The target is phosphoenolpyruvate--glycerone phosphotransferase from Eubacteriales.

Target sequence: MAEALSKQYFINVIKDLIPWSEARKEYFTDLDSAIGDGDHGMNLSIGFREVGAHVDEWSAESVASFYKKVGKALLDKVGGSAGPLYGSFFMKFGVPIKQKGSDEGASFDEFVEMMDKAVAIIQKRGKSTIGEKTMNDTLMPAFDALKAAHDAGDDIKTAMGKAVEAGKAGLESTRDMIATKGRAMRLGERAIGHLDPGAASTAEMLEIFYKNMPDA

Starting nanobody sequence: QVQLQESGGGLVQPGSSLRLSCAASGFTFSNYYMHWVRQAPGKGPEWVSIISATYGQTNYATSVKGRFSISRDNPSKTLYLQMNSLRPEDSAVYYCARGRPGSPRVPRNGNFDYRGQGTQVTVSS

Predicted starting complex, target first:
Amino acid sequence: MAEALSKQYFINVIKDLIPWSEARKEYFTDLDSAIGDGDHGMNLSIGFREVGAHVDEWSAESVASFYKKVGKALLDKVGGSAGPLYGSFFMKFGVPIKQKGSDEGASFDEFVEMMDKAVAIIQKRGKSTIGEKTMNDTLMPAFDALKAAHDAGDDIKTAMGKAVEAGKAGLESTRDMIATKGRAMRLGERAIGHLDPGAASTAEMLEIFYKNMPDA
Amino acid sequence: QVQLQESGGGLVQPGSSLRLSCAASGFTFSNYYMHWVRQAPGKGPEWVSIISATYGQTNYATSVKGRFSISRDNPSKTLYLQMNSLRPEDSAVYYCARGRPGSPRVPRNGNFDYRGQGTQVTVSS
Repeated sequence: MAEALSKQYFINVIKDLIPWSEARKEYFTDLDSAIGDGDHGMNLSIGFREVGAHVDEWSAESVASFYKKVGKALLDKVGGSAGPLYGSFFMKFGVPIKQKGSDEGASFDEFVEMMDKAVAIIQKRGKSTIGEKTMNDTLMPAFDALKAAHDAGDDIKTAMGKAVEAGKAGLESTRDMIATKGRAMRLGERAIGHLDPGAASTAEMLEIFYKNMPDA
Repeated sequence: QVQLQESGGGLVQPGSSLRLSCAASGFTFSNYYMHWVRQAPGKGPEWVSIISATYGQTNYATSVKGRFSISRDNPSKTLYLQMNSLRPEDSAVYYCARGRPGSPRVPRNGNFDYRGQGTQVTVSS
């Protein structure tokens, strides 16, 4: 399969997530204050600081090994439900390419499989479906759009752009939801009018995956 | 052409079950979120249920949750609604509707760009 995304692309995504987590810390924490513990942005920044302390060392490894270490750092350092979910996402993301060498990237087919594995583990660990006001409400529509665009023959950047737009629509749909999972579940109808902080941070993360893709 | 054709409606007594079907053609069925929407006389459309494209995740309006079950068979391009414990309030024309690829959004007014002609369900003692 022809390489669509280089190893450097995968490095650049992680390197962009690190300063992003600091820059967006207050925003995600403000969203979380409305319906949760008020710490989502702070928790992500703690995890990505750990990633930042090691990114140069870890990025010398294969993409799969690098992302597994990123995932483990997030699992170990990020509090709340975000830790297991973000950690698992990154730990599973590299599984389809784990046999590749340390200088190899991924084909478009492989990238779809990587996203599939990462999204699937969120469903399993979160035990959630669409419409329950979680990060799944961004991830599921984003993945479905990515797959549809891939099947339609779009190039990878066009397909990921469609995934980002579907994820943003999914995020916006959380505003009208009553949470049936997590801490926000206690609010009932009082959750209406507020975006889910996990869905919001996930939508921005997917945009970083998109923005680092080479132009066609 | 996108085509959606509902069937399986009828006149039944309260407490009965019905299974609705929707035959789809003219698009890649497996890539689209699919919905059931119903409309009673003199009322606007009411969203009933959604099923996602890839993983078959489902959700329901609170009025039908626990009684109705949406499913799909992608090889046969068919959407289903199993309706159990039917009530007079469930009487309506039922439509299957196509969402946008990868979008869980339900239009606030219940109007979808693509829906079938509907099948009548009447629950009466």

All structures and binding effects here are model predictions, so experiments might show otherwise.

## Trial 1

Carrying S52Q+T54D+P104N, the nanobody is predicted to bind far more weakly than the starting design, which remains the running best. No reliable pose emerges. Binder T54 originally hydrogen-bonds to target D144, so an aspartate there may be repelled, though the substitutions are not tested separately.

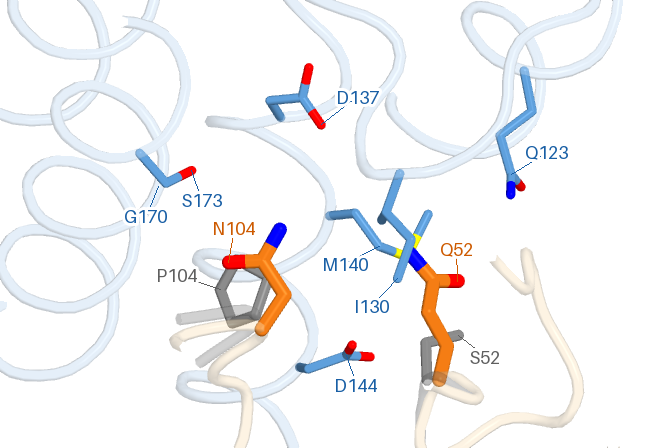
P104N and S52Q are overlaid on the earlier pose near target I130, D144 and S173, with old side chains gray, new ones orange and target residues blue. The close-ups each come from a single predicted structure, whose polar contacts are dashed; a bond that most other predictions lack is treated as absent in the text.

## Trial 2

For T58K+R105L+R108Y, the predicted consequence is a gain in binding. In CDR3, R105 only grazes the target, whereas L105 rests against target I130, D137 and P141, plausibly burying nonpolar surface. Binder position 58 keeps its backbone hydrogen bond to target T129, and binder Y108 makes no lasting contact. All three substitutions carry forward.

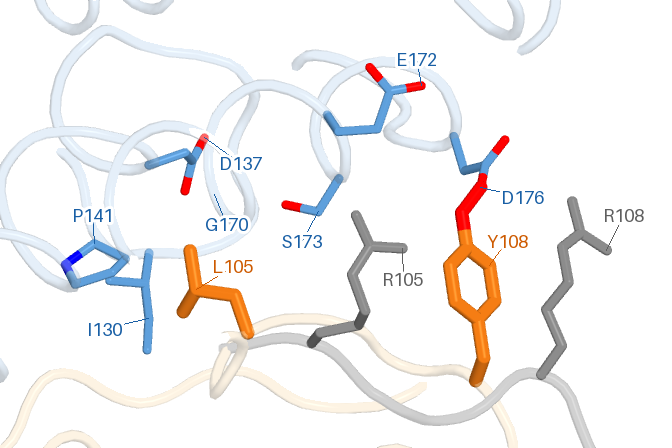
R105L and R108Y are shown with target I130, D137, P141 and D176.

## Trial 3

The computed effect of S52T+N59S+G102H on binding is roughly neutral, so the running best stands. Binder T52 settles against target I130, and binder H102 against target D144 and A145. Losses may offset these gains, including the hydrogen bond from binder N59 to the target I130 backbone.

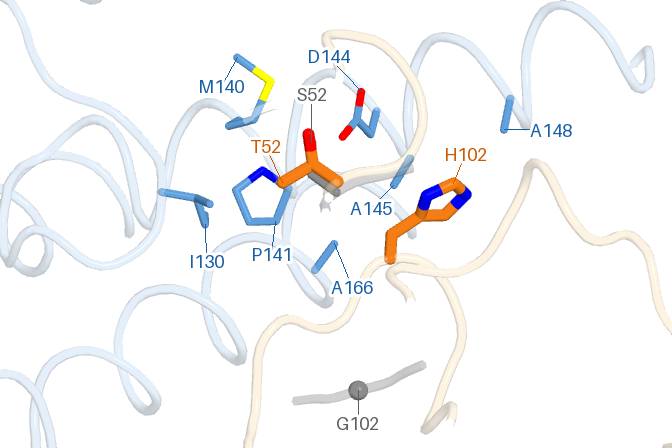
G102H and S52T appear near target I130, D144 and A145, with the old binder overlaid on the new pose.

## Trial 4

Carrying Y55R+K58T, the binder forms a weaker predicted interaction than the running best. In CDR2, R55 gains a salt bridge to target D116 but loses the tyrosine's contacts with target V119 and F143, while binder position 58 keeps its backbone bond. The charge pair may not repay uncovering that hydrophobic patch.

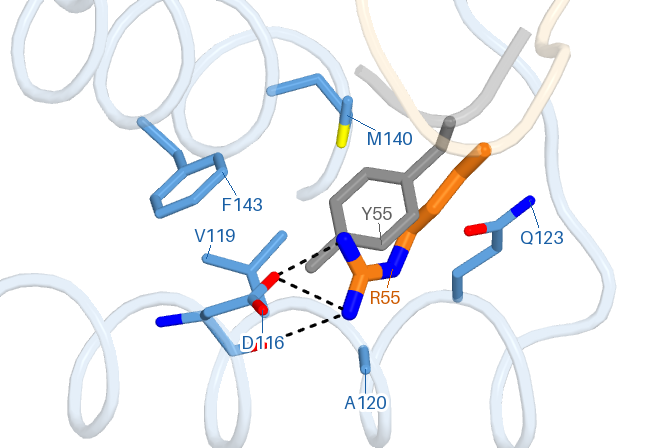
Y55R is shown with target D116, V119, M140 and F143.

## Trial 5

With N31R+Y55L+L105K, the nanobody is expected to bind far more weakly than the running best. Its placement is uncertain, but leucine cannot reproduce the hydrogen bonds from binder Y55 to target D116, and lysine puts a charge where binder L105 meets target I130 and P141. Either could contribute.

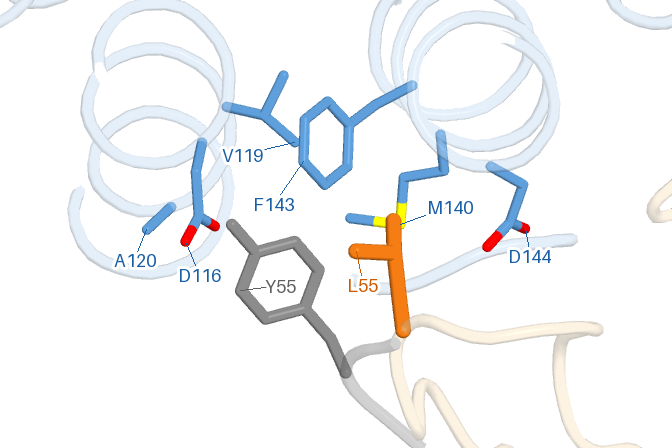
Y55L is shown with target D116, V119 and F143.

## Trial 6

N31Y+N59I+V106L brings a predicted loss in binding. In CDR1, Y31 reaches target D151, while binder L106 adds contacts with target S173 and M177. However, binder I59 cannot make asparagine's hydrogen bond to target I130, and binder Y55 leaves target F143. Trial 3 loses that same bond with little net effect, so the contacts do not clearly explain this result.

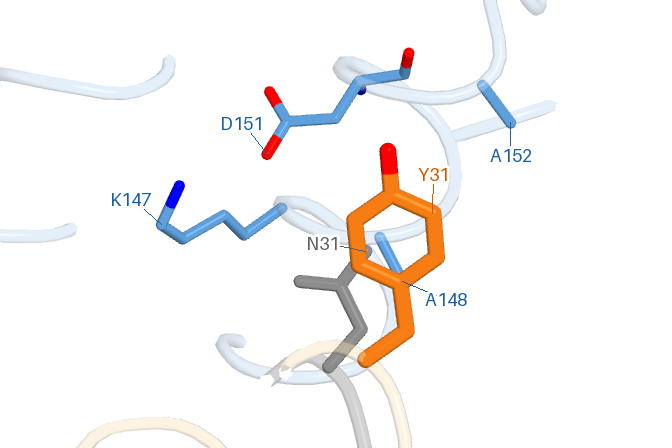
N31Y is shown with target A148 and D151.

## Trial 7

The modelled effect of T54F+G102A+P104R on binding is strongly unfavorable, and no dependable pose results. In the running best, T54 sits against target F143 and D144, and binder P104 against target P141. The much larger replacements may not fit.

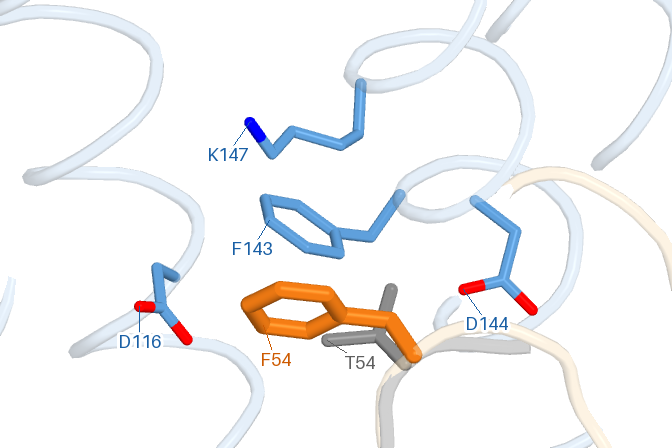
T54F is shown with target F143, D144 and K147.

## Trial 8

Carrying G102A+Y108K+N111G, the binder interacts less strongly than the running best in the model. Binder A102 gains contact with target P141, D144 and A145, while binder positions 108 and 111 have no stable partner before or after. The contacts leave the loss unexplained, although glycine might loosen CDR3.

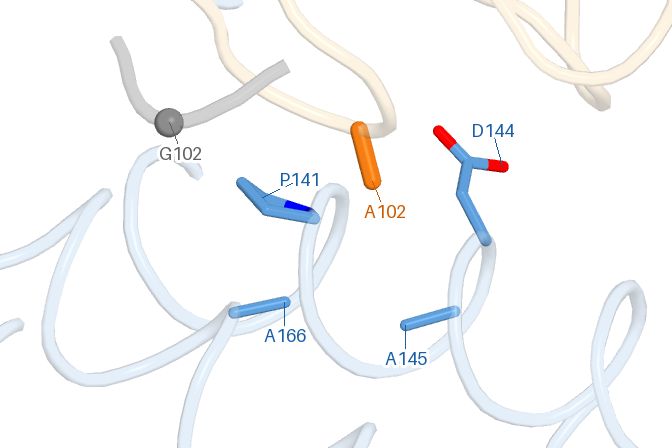
G102A appears near target P141, D144 and A145, with the old binder overlaid on the new pose.

## Trial 9

With T54V+Y55R+Q57Y, the nanobody is predicted to bind more strongly, and it becomes the running best. The pose shifts. Target D144 loses binder Y33 but now hydrogen-bonds to binder S52 and the backbones of A53, V54 and R55. The valine lies against target K147 and A148, and the arginine forms a salt bridge with target D116.

Binder Y57 gives up glutamine's hydrogen bonds and covers target V119 and F143, the residues that arginine leaves in trial 4. This suggests that R55 becomes acceptable when a neighbor takes over the hydrophobic patch.

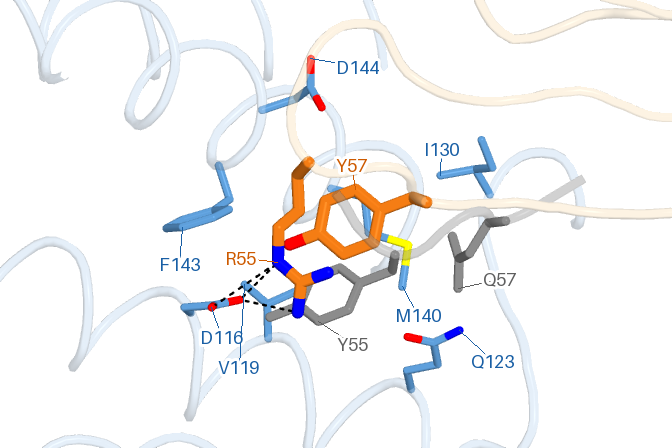
Q57Y and Y55R are shown with target D116, V119, F143 and D144.

## Trial 10

For R55S+G56S+G102S, the predicted consequence is a large loss in binding, with no trustworthy pose. Serine cannot replace the salt bridge from binder R55 to target D116. The two glycines only brush the target, but may permit loop shapes that serine disfavors.

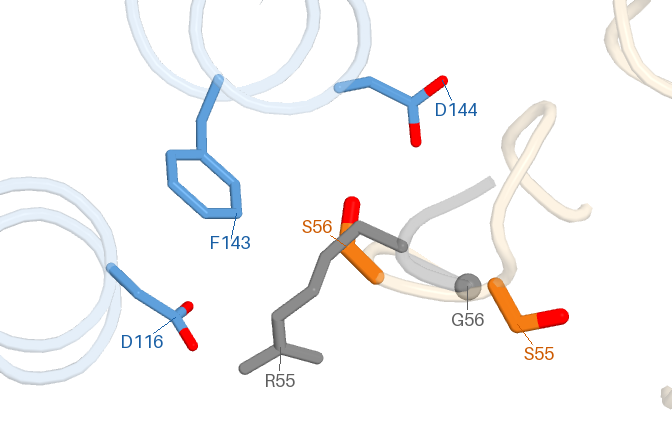
R55S and G56S are overlaid on the earlier pose near target D116, F143 and D144.

## Trial 11

The computed effect of R55W+Y57Q+N111D on binding is strongly unfavorable. Binder W55 covers the hydrophobic patch, Q57 regains hydrogen bonds, and D111 makes no lasting contact. Yet the salt bridge to target D116 disappears, as do the bonds from binder positions 52, 54 and 55 to target D144. The new contacts apparently cannot replace that network.

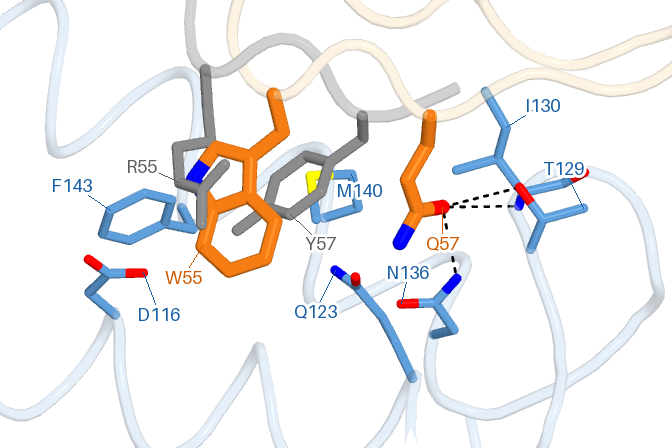
Y57Q and R55W are shown with target D116, Q123, M140 and F143.

## Trial 12

Carrying S52H+Y57N+K58P, the binder forms a far weaker predicted interaction than the running best and cannot be placed reliably. Histidine may crowd target D144, which serine bonds to. Asparagine removes the ring covering target V119 and F143, and proline may disrupt the backbone bond to target T129.

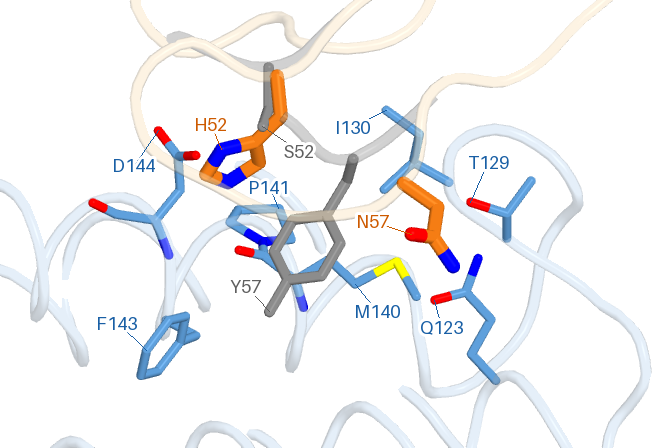
Y57N and S52H are overlaid on the earlier pose near target M140, F143 and D144.

## Trial 13

With I50Q+V106M, the nanobody is expected to bind far more weakly than the running best. Glutamine puts a polar group where binder I50 meets target I130, and methionine lengthens a side chain already touching target S173, D176 and M177. Without a credible pose, the cause remains uncertain.

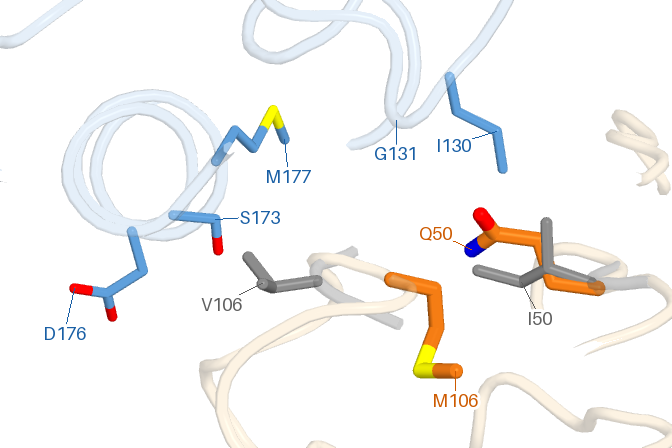
V106M and I50Q are overlaid on the earlier pose near target I130, S173 and M177.

## Trial 14

K58T+S103P yields a predicted gain in binding, and both substitutions carry forward. Binder position 103 exchanges a hydrogen bond to target S173 for nonpolar contact with target A169, while binder T58 retains the backbone bond. Since binder Y57 and L105 shed some contacts, the benefit may come from proline stiffening CDR3, although neither substitution is tested alone.

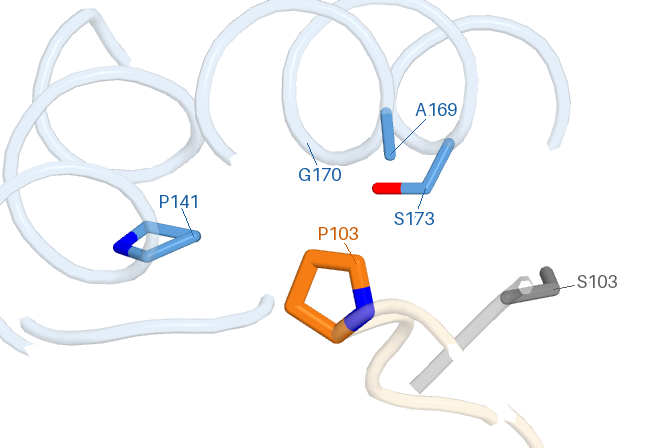
S103P appears near target A169 and S173, with the old binder overlaid on the new pose.

## Trial 15

The modelled effect of Y57M+T58L on binding is strongly unfavorable, and no convincing pose emerges. Flexible methionine may cover target V119, M140 and F143 less well than tyrosine's ring. Binder position 58 bonds to target T129 through its backbone with either threonine or lysine, but leucine could still contribute to the loss.

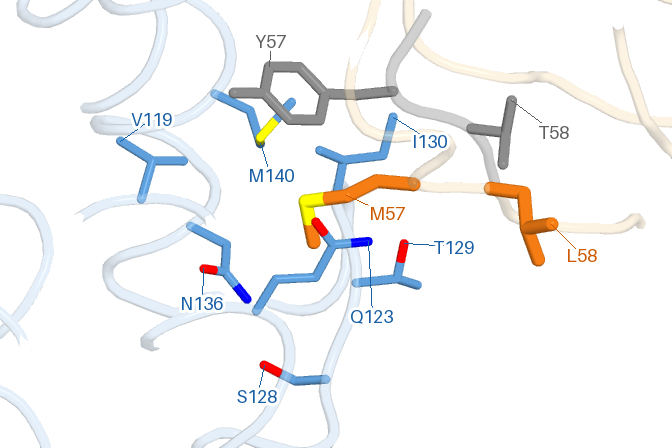
Y57M and T58L are shown with target V119, T129 and M140.

## What the target favors

The best design comes from trial 14. It carries T54V+Y55R+Q57Y+S103P+R105L+R108Y and is predicted to bind far better than the start.

Final sequence: QVQLQESGGGLVQPGSSLRLSCAASGFTFSNYYMHWVRQAPGKGPEWVSIISAVRGYTNYATSVKGRFSISRDNPSKTLYLQMNSLRPEDSAVYYCARGRPGPPLVPYNGNFDYRGQGTQVTVSS

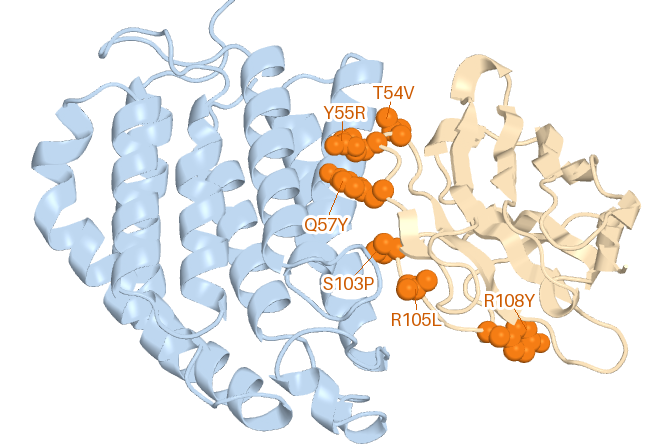
The final complex shows the target in pale blue and the binder in pale orange, with side chains that differ from the start as orange spheres.

The predictions favor an interface carried by CDR2. Binder S52 and the backbone of positions 53 to 55 hydrogen-bond to target D144, with a compact valine at 54. A positive R55 pairs with target D116, provided that aromatic binder Y57 covers target V119, M140 and F143. Nonpolar binder I50, the T58 backbone and polar N59 hold the target loop from T129 to E132. In CDR3, the favored design has prolines at 103 and 104 and leucine at 105.

The predictions disfavor designs that put large side chains at binder position 52, aspartate or phenylalanine at 54, or a polar residue at 50, and those that replace P104 or break up the R55 and Y57 pair. Because every trial combines substitutions, these preferences apply most securely to the combinations tested.